Editing a nanobody against a DUF4286 protein

The target was a DUF4286 domain-containing protein from Bacteroidota, possibly just one domain of it. Its site comprised a helical face, an adjacent strand and the loop between them. All structures and outcomes here were computed, with binding predicted from a modelled interface and never measured.

Target sequence: MNKPGTNEANSSRDEEVAIIYNLTVKVDPFIADRWLQWLLEEHAPEIVKTGCFTDFKVVRLLEVDDSEGPTFAIQYHAASKADYNRYNEIYAADMRKKSFDKWGDRFLAFRSVMQVVK

Starting nanobody: QVQLVESGGGSVQAGGSLRLSCAASGTLSNIDAMGWFRQAPGKEREGVAALNVINGKTYYADSVKGRFTVSLDNAKNTVYLQMNSLKPEDTALYYCAASDPEFGGRLIPELYNYWGQGTQVTVSA

The two are predicted to dock like this:
Amino acid sequence: MNKPGTNEANSSRDEEVAIIYNLTVKVDPFIADRWLQWLLEEHAPEIVKTGCFTDFKVVRLLEVDDSEGPTFAIQYHAASKADYNRYNEIYAADMRKKSFDKWGDRFLAFRSVMQVVK
Amino acid sequence: QVQLVESGGGSVQAGGSLRLSCAASGTLSNIDAMGWFRQAPGKEREGVAALNVINGKTYYADSVKGRFTVSLDNAKNTVYLQMNSLKPEDTALYYCAASDPEFGGRLIPELYNYWGQGTQVTVSA
């Protein structure tokens, strides 16, 4: 038998590695409370409902310049790079449109696509 | 993965008009904004006009409002800058730029990841 115990039989292939899709978002202080409520109650749950992510976590950044508003990181957890790629190709533009339509330029976002290492 | 090629620059007398074009190619599905920036000799690069390609919202520097218009032709993946009532102060190298996802069209050059090589606009008195 030529397959027992091979690395190929393990679920360690690159496309099987868990991914965090991270958005770091600085939010205009006038809208920050409403933006966060919308994010937690509507937007992030809708993104998870695409089936591309298993959950999300939201944190606020400390020890940064927040003179122009608070900064949050929203981390969507995908089970694989393939799941993230599916989100990016099928759903991402529509979800960005919802954010831009609702809040205009009162937030500034940067994405990071990160591989879980531990 | 995105290439931007500007054209339409040239020399014109004050009061004249020019139209710049920026043809985009490559992987365009993740571009949320396109815009025009300019740099005159000895000055910092500054934002001129930008367009959120997702919702169509436009942004203009105060110095060009009412004179310049940015627009998008989705069929040709081309952004235009119509420049009317040109002044000598508009003389600069004009760059087309495009953003990564999640950025929605600010006039801040540091937020754009893809840049053309520029096209010269010269306005003589």
């Amino acid at each position: 038998m030529n397959k027992p115990g091979t690395n190929e039989a393990n679920s360690s292939r690159d496309e099987e590695v868990a991914i965090i899709y991270n958005l770091t978002v600085k939010v205009d202080p006038f809208i920050a409370d409403r933006w966060l409520q919308w994010l937690l109650e509507e937007h992030a749950p809708e993104i998870v409902k695409t089936g591309c992510f298993t959950d999300f976590k939201v944190v606020r950044l400390l020890e940064v310049d927040d003179s122009e508003g608070p900064t949050f990181a929203i981390q969507y957890h995908a089970a694989s790079k393939a799941d993230y790629n599916r989100y990016n190709e099928i759903y991402a533009a529509d979800m960005r449109k919802k954010s831009f339509d609702k809040w205009g330029d009162r937030f500034l976002a940067f994405r990071s696509v990160m591989q879980v290492v531990k | 993965q995105v290439q931007l090629v500007e054209s339409g620059g040239g020399s014109v007398q004050a009061g004249g008009s020019l139209r710049l074009s920026c043809a985009a190619s490559g992987t365009l599905s993740n571009i949320d904004a396109m815009g025009w920036f300019r740099q005159a000799p000895g000055k910092e690069r500054e934002g001129v006009a930008a367009l959120n390609v997702i919702n169509g919202k436009t942004y203009y520097a105060d110095s060009v409002k009412g004179r310049f218009t940015v627009s998008l032709d989705n069929a040709k993946n081309t952004v235009y800058l119509q420049m009317n009532s040109l002044k000598p102060e508009d003389t600069a190298l004009y760059y087309c730029a495009a953003s990564d996802p999640e950025f929605g069209g600010r006039l801040i050059p540091e937020l754009y990841n893809y840049w053309g090589q520029g096209t010269q606009v010269t306005v003589s008195a």

Residues are numbered sequentially along each chain, without an antibody numbering scheme. The target's helix presented Arg96, Lys97 and Phe100, its loop Asp105, and its strand Phe107 through Arg111. The binder's CDR1 and CDR2 lay mainly against the helix, while CDR3 reached the strand. Each round edited the template, meaning the best design up to that point.

In the first round, Asp32Pro/Glu102Asp weakened predicted binding. Binder Asp32, in CDR1, had formed a salt bridge with target Arg96, and Glu102, in CDR3, had hydrogen-bonded to target Tyr21. Proline removes a charge and aspartate shortens the reach, but the variant had no reliable pose to show what mattered.

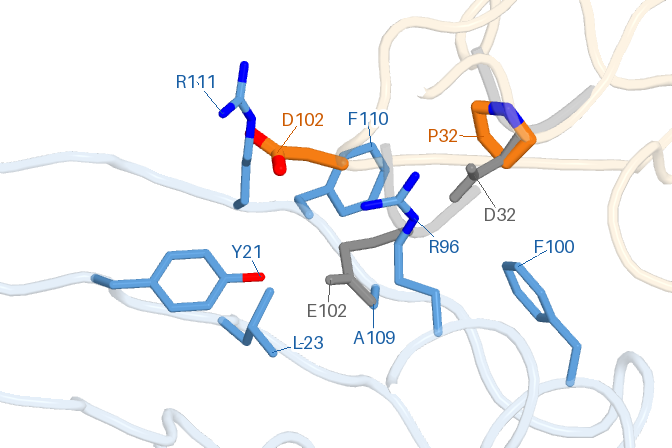
Asp32Pro/Glu102Asp laid onto the template's pose near target Tyr21, Arg96 and Phe100, with old side chains gray, new ones orange and target residues blue. Each close-up shows one of several predicted models, with close polar atoms joined by dashes; the description keeps to bonds found in a majority of the models.

Asp32Trp/Asn52Trp was tried next, and binding dropped in the model. Both original residues, one in CDR1 and one in CDR2, had rested against target Phe100. Two tryptophans may have crowded that spot, though no dependable placement emerged to confirm it.

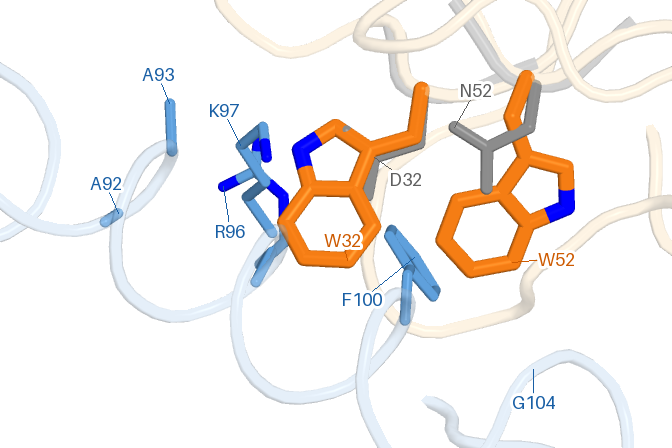
Asp32Trp/Asn52Trp laid onto the template's pose beside target Arg96, Lys97 and Phe100.

Asn30His/Ile54Val was computed to be weaker than the template. Binder Asn30 had only grazed target Asn88, whereas Ile54, in CDR2, had leaned on target Lys97 and Phe100. Valine offers less surface for such packing, but the pose was uncertain and neither edit was isolated.

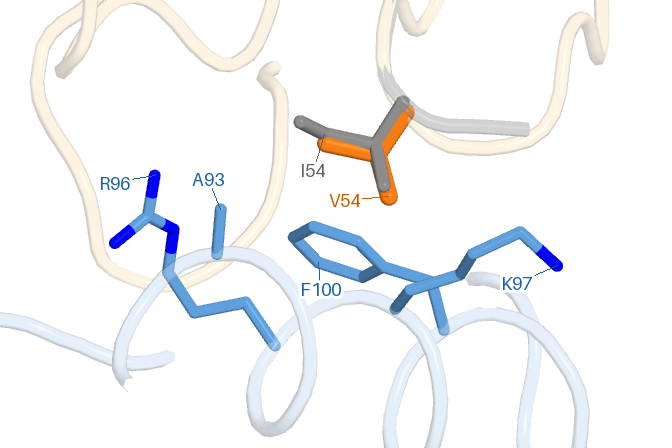
Ile54Val laid onto the template's pose near target Lys97 and Phe100.

Ile54Val/Tyr59Lys performed worse than the template in the prediction. Alongside the same shortening, it replaced a CDR2 ring that had lain against target Asp105. Lysine could in principle pair with that acid, but the model could not place this binder with confidence.

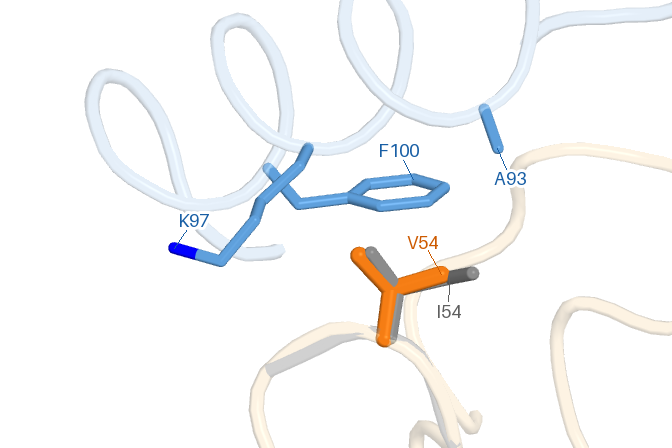
Ile54Val, from Ile54Val/Tyr59Lys, laid onto the template's pose by target Ala93, Lys97 and Phe100.

The binder with Pro101Leu/Phe103Gln was predicted to outbind the template by a wide margin. In CDR3, Pro101 had touched target Arg96 and Arg111, whereas leucine settled against target Leu108 and Phe110, a natural match for a hydrophobic side chain. Gln103 kept phenylalanine's contact with target Leu108.

The wider interface changed too. Target Arg111 gained a salt bridge with binder Asp32 and backbone hydrogen bonds involving binder Asn30 and Asp100. Binder Tyr59 left target Asp105, and Glu102 left target Tyr21 and Leu23. Both edits were carried forward, with the credit undivided.

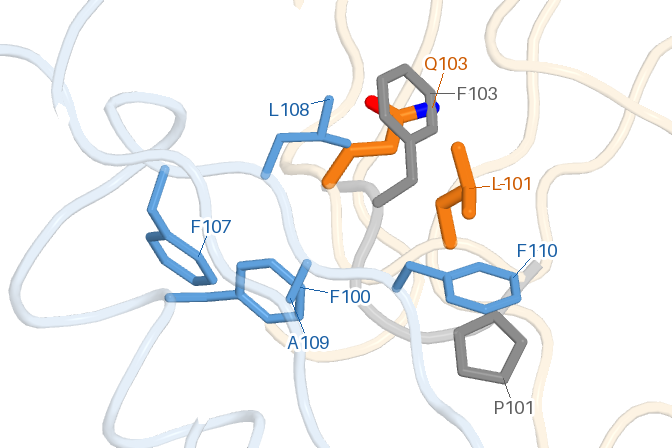
Pro101Leu/Phe103Gln beside target Leu108 and Phe110, with the old binder laid onto the new pose.

With Ile54Tyr included, the binder was expected to outbind the template. Isoleucine had packed against target Arg96, Lys97 and Phe100. Tyrosine kept those contacts, reached target Ala93 and hydrogen-bonded to Arg96, suggesting that a broad ring with a polar tip suited this helix. Target Arg96 also exchanged its salt bridge with binder Asp32 for one with Glu102 and gained a hydrogen bond from Asn30. Tyr54 joined the template.

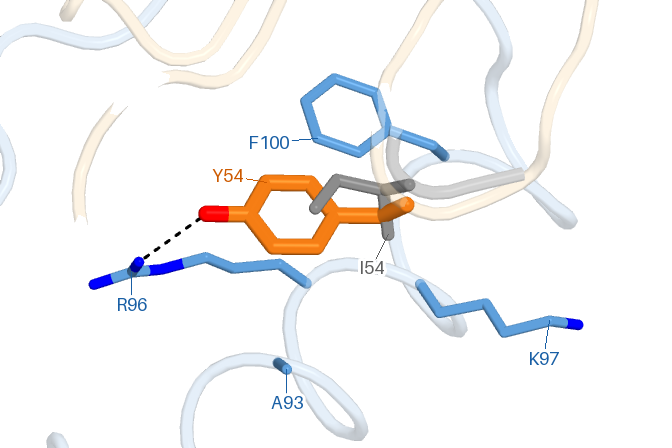
Ile54Tyr against target Ala93, Arg96, Lys97 and Phe100.

Glu102Arg greatly weakened predicted binding. The binder's glutamate had bridged target Arg96 and Arg111, and the edit put a positive charge where it had sat. Repulsion was the likely cause, although no trustworthy pose remained.

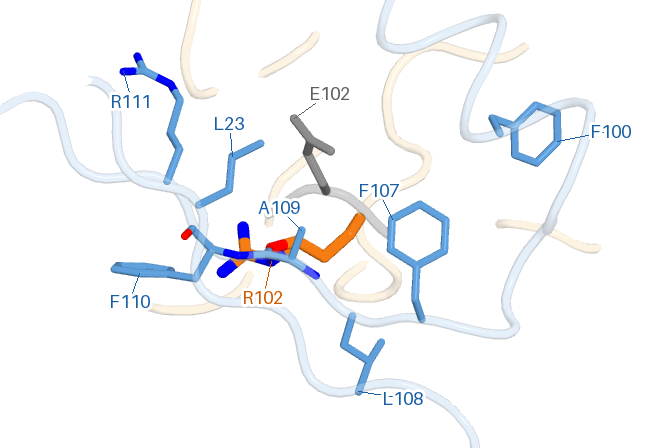
Glu102Arg near target Phe100, Ala109 and Arg111.

Ser29Thr/Glu102Met came next, and modelled binding rose. Methionine gave up both salt bridges but kept the backbone hydrogen bond with target Ala109, and it packed against target Arg96, Phe100, Phe107, Ala109 and Arg111. A flexible nonpolar chain plausibly suited these rings and the hydrocarbon stems of the arginines. In CDR1, Thr29 only brushed the target, losing serine's backbone hydrogen bond with Arg96. Neither edit was tested alone, and both entered the template.

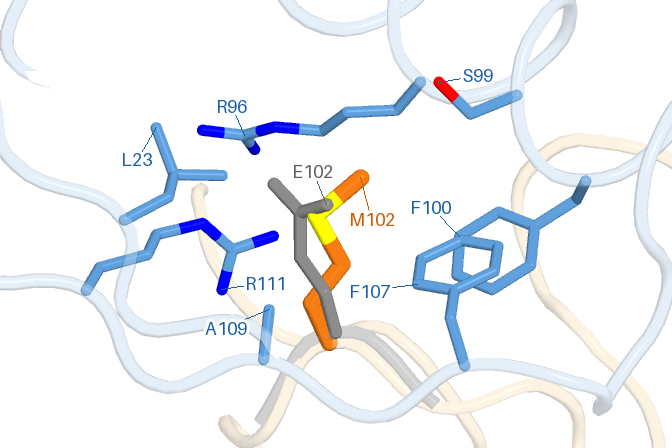
Glu102Met among target Arg96, Phe100, Phe107, Ala109 and Arg111.

Tyr54Ile/Arg106Trp was computed to be far weaker than the template. It undid the tyrosine's gains on the helix and replaced the CDR3 arginine that hydrogen-bonded to the backbone of target Asp105. With no credible pose, tryptophan's share of the loss was unclear.

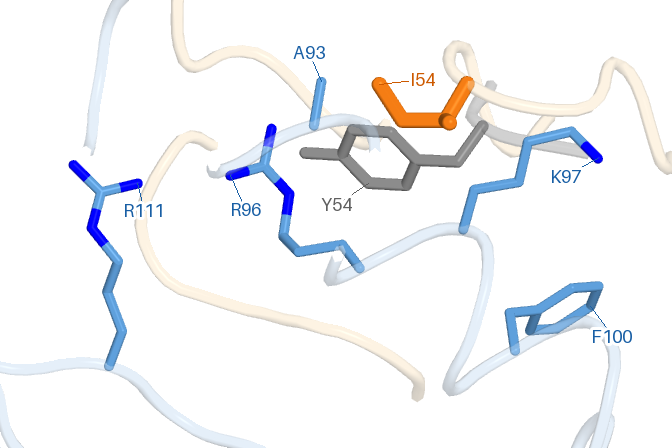
Tyr54Ile near target Ala93, Arg96, Lys97 and Phe100.

The Asp32Asn form performed far worse than the template in the model. Asparagine resembles aspartate in size but is neutral, so the salt bridge with target Arg111 disappeared. Asn32 instead touched target Phe110 and bonded to the backbone of Arg111. The pose shifted, separating binder Tyr54 from target Phe100, binder Asn55 from target Asp101, and binder Asp100 from target Arg111. That one charge apparently helped hold the whole arrangement in place.

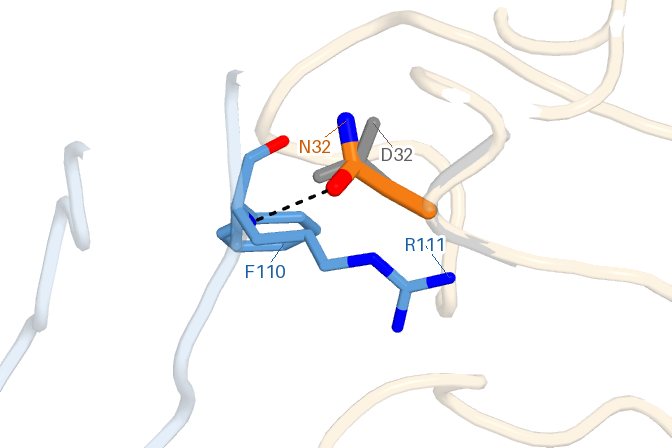
Asp32Asn beside target Phe110 and Arg111, with the old binder laid onto the new pose.

The binder with Asp32Asn/Leu111Tyr was predicted to fall far short of the template and had no convincing pose. Binder Leu111, in CDR3, had rested on target Leu108, but losing the charge at position 32 could by itself account for the decline.

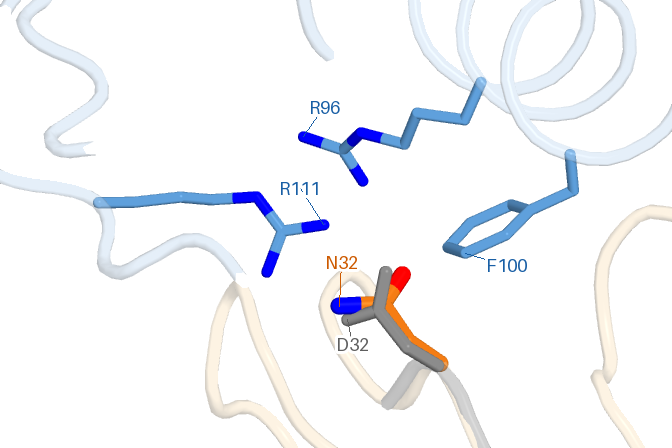
Asp32Asn laid onto the template's pose near target Arg96, Phe100 and Arg111.

With Asn55Gly included, the binder was expected to underperform the template. This CDR2 asparagine had hydrogen-bonded to target Asp101, and glycine, lacking a side chain, made no lasting contact. New packing between binder Arg106 and target Asp105 evidently did not compensate.

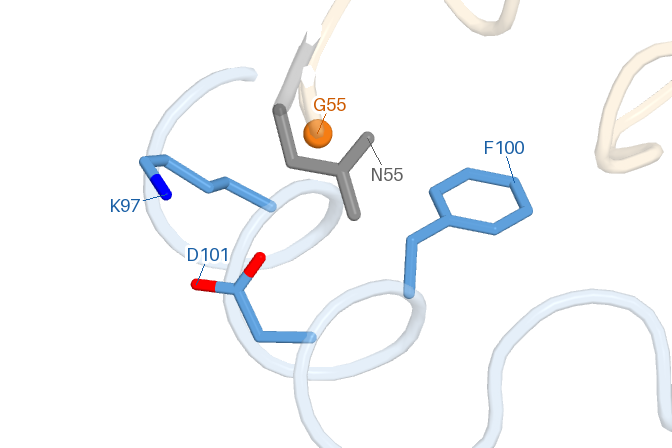
Asn55Gly near target Lys97, Phe100 and Asp101.

Leu111Tyr alone left predicted binding essentially unchanged. Tyrosine lay against target Leu108 as leucine had, and binder Arg106 added packing on target Asp105. The position seemed to accept either side chain, and the template kept leucine.

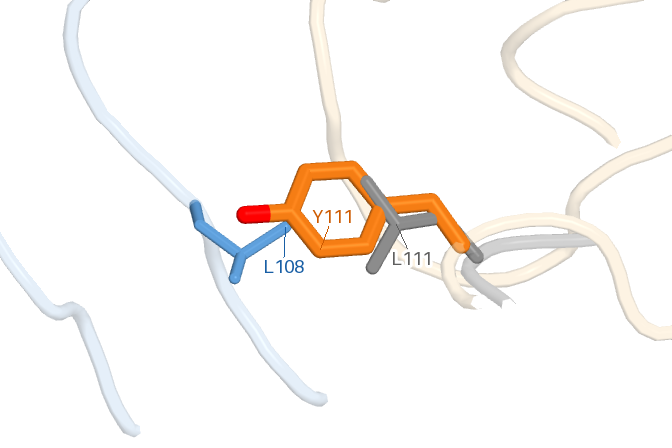
Leu111Tyr beside target Leu108.

When Asp32Asn/Arg106Trp was tried, binding dropped steeply in the model and the pose became unreliable. The edits replaced the binder's partners for target Arg111 and the Asp105 backbone. Since Asp32Asn was already costly alone, this revealed little about tryptophan.

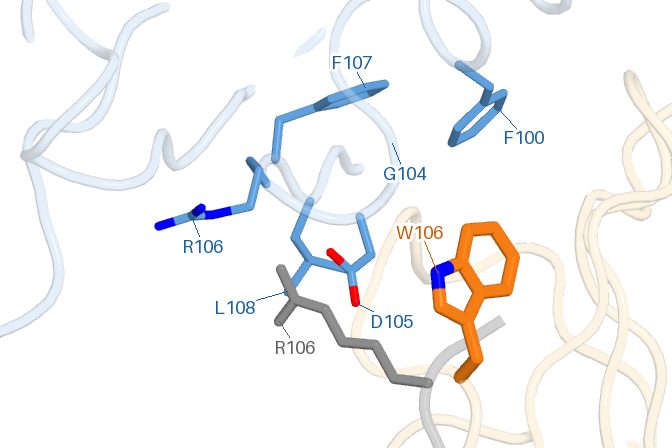
Arg106Trp laid onto the template's pose near target Asp105, Arg106 and Phe107.

Lys57Arg was computed to be about equivalent to the template. The CDR2 lysine had no persistent target contact, and arginine merely skimmed target Gly104. Keeping the same charge at the fringe changed little, and the edit was not adopted.

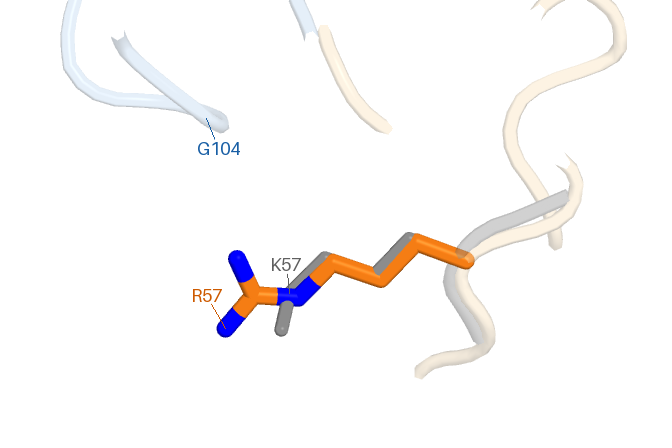
Lys57Arg near target Gly104.

The Asn55Asp/Met102Ile form performed far worse than the template in the prediction. Binder Asp55 touched target Phe100 but put a negative charge near target Asp101, where there had been a hydrogen bond. Ile102, shorter and branched, kept most of methionine's contacts but missed target Phe107. Binder Asn30 also lost its bond to target Arg96. Repulsion and poorer packing may both have contributed.

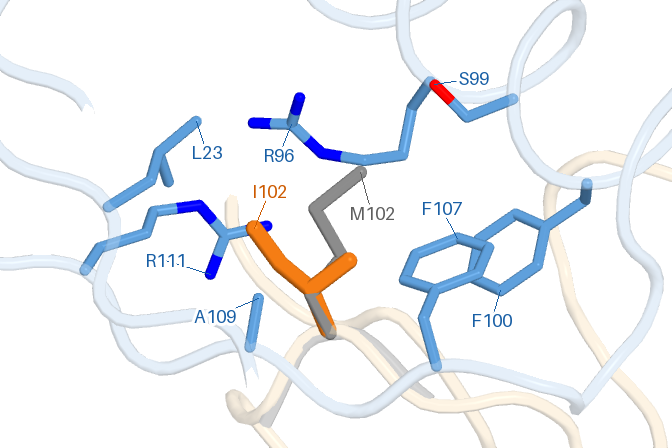
Met102Ile among target Arg96, Phe100, Phe107 and Ala109.

The binder with Leu101Arg/Gly104Glu was predicted to underperform the template badly. Arginine brought charge to the hydrophobic patch of target Leu108 and Phe110, while glutamate replaced a CDR3 glycine that lay close to target Phe100 and Asp105. Either could have been disruptive, but no firm pose was available to tell.

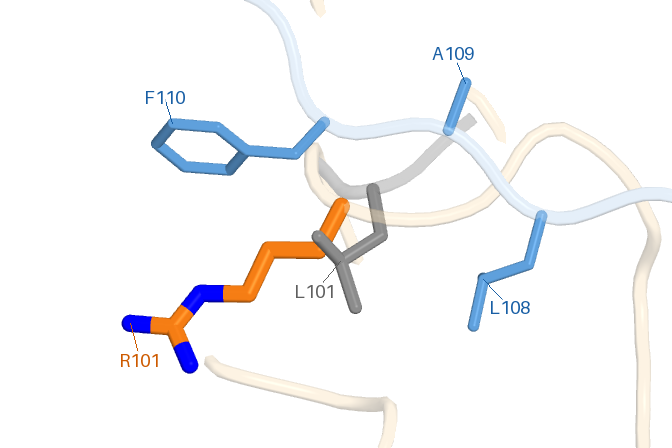
Leu101Arg laid onto the template's pose by target Leu108, Ala109 and Phe110.

The best design overall was therefore the template carrying Ser29Thr/Ile54Tyr/Pro101Leu/Glu102Met/Phe103Gln. It had a confidently modelled interface and was predicted to bind far better than the starting nanobody.

Final sequence: QVQLVESGGGSVQAGGSLRLSCAASGTLTNIDAMGWFRQAPGKEREGVAALNVYNGKTYYADSVKGRFTVSLDNAKNTVYLQMNSLKPEDTALYYCAASDLMQGGRLIPELYNYWGQGTQVTVSA

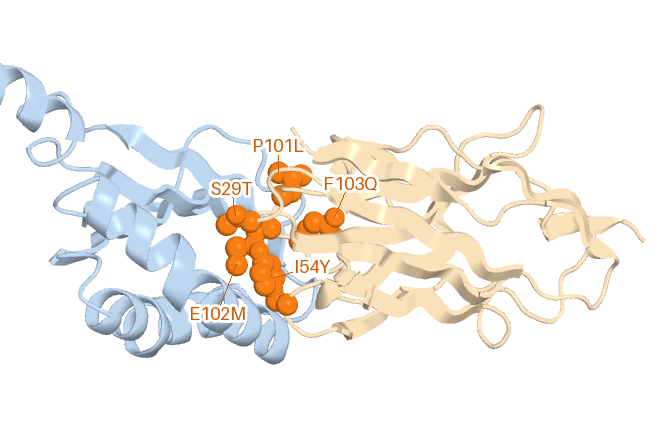
The final complex, with the target pale blue, the binder pale orange and side chains differing from the start as orange spheres.

The predictions favored a binder with nonpolar packing in CDR3, held in place by specific polar contacts. Single edits gave the clearest support for an acid at binder position 32 facing target Arg111, tyrosine at 54 along the helix, and asparagine at 55 bonding to target Asp101. Paired edits pointed to leucine at 101 against target Leu108 and Phe110, and methionine at 102 reaching target Phe100 and Phe107. Binder Asn30 and Arg106 supplied further hydrogen bonds, while positions 57 and 111 tolerated the substitutions tried. The predictions argued against neutralizing position 32, removing the side chain at 55 or placing a positive charge at 102 and, less conclusively, against an acid at 55 or a charge at 101.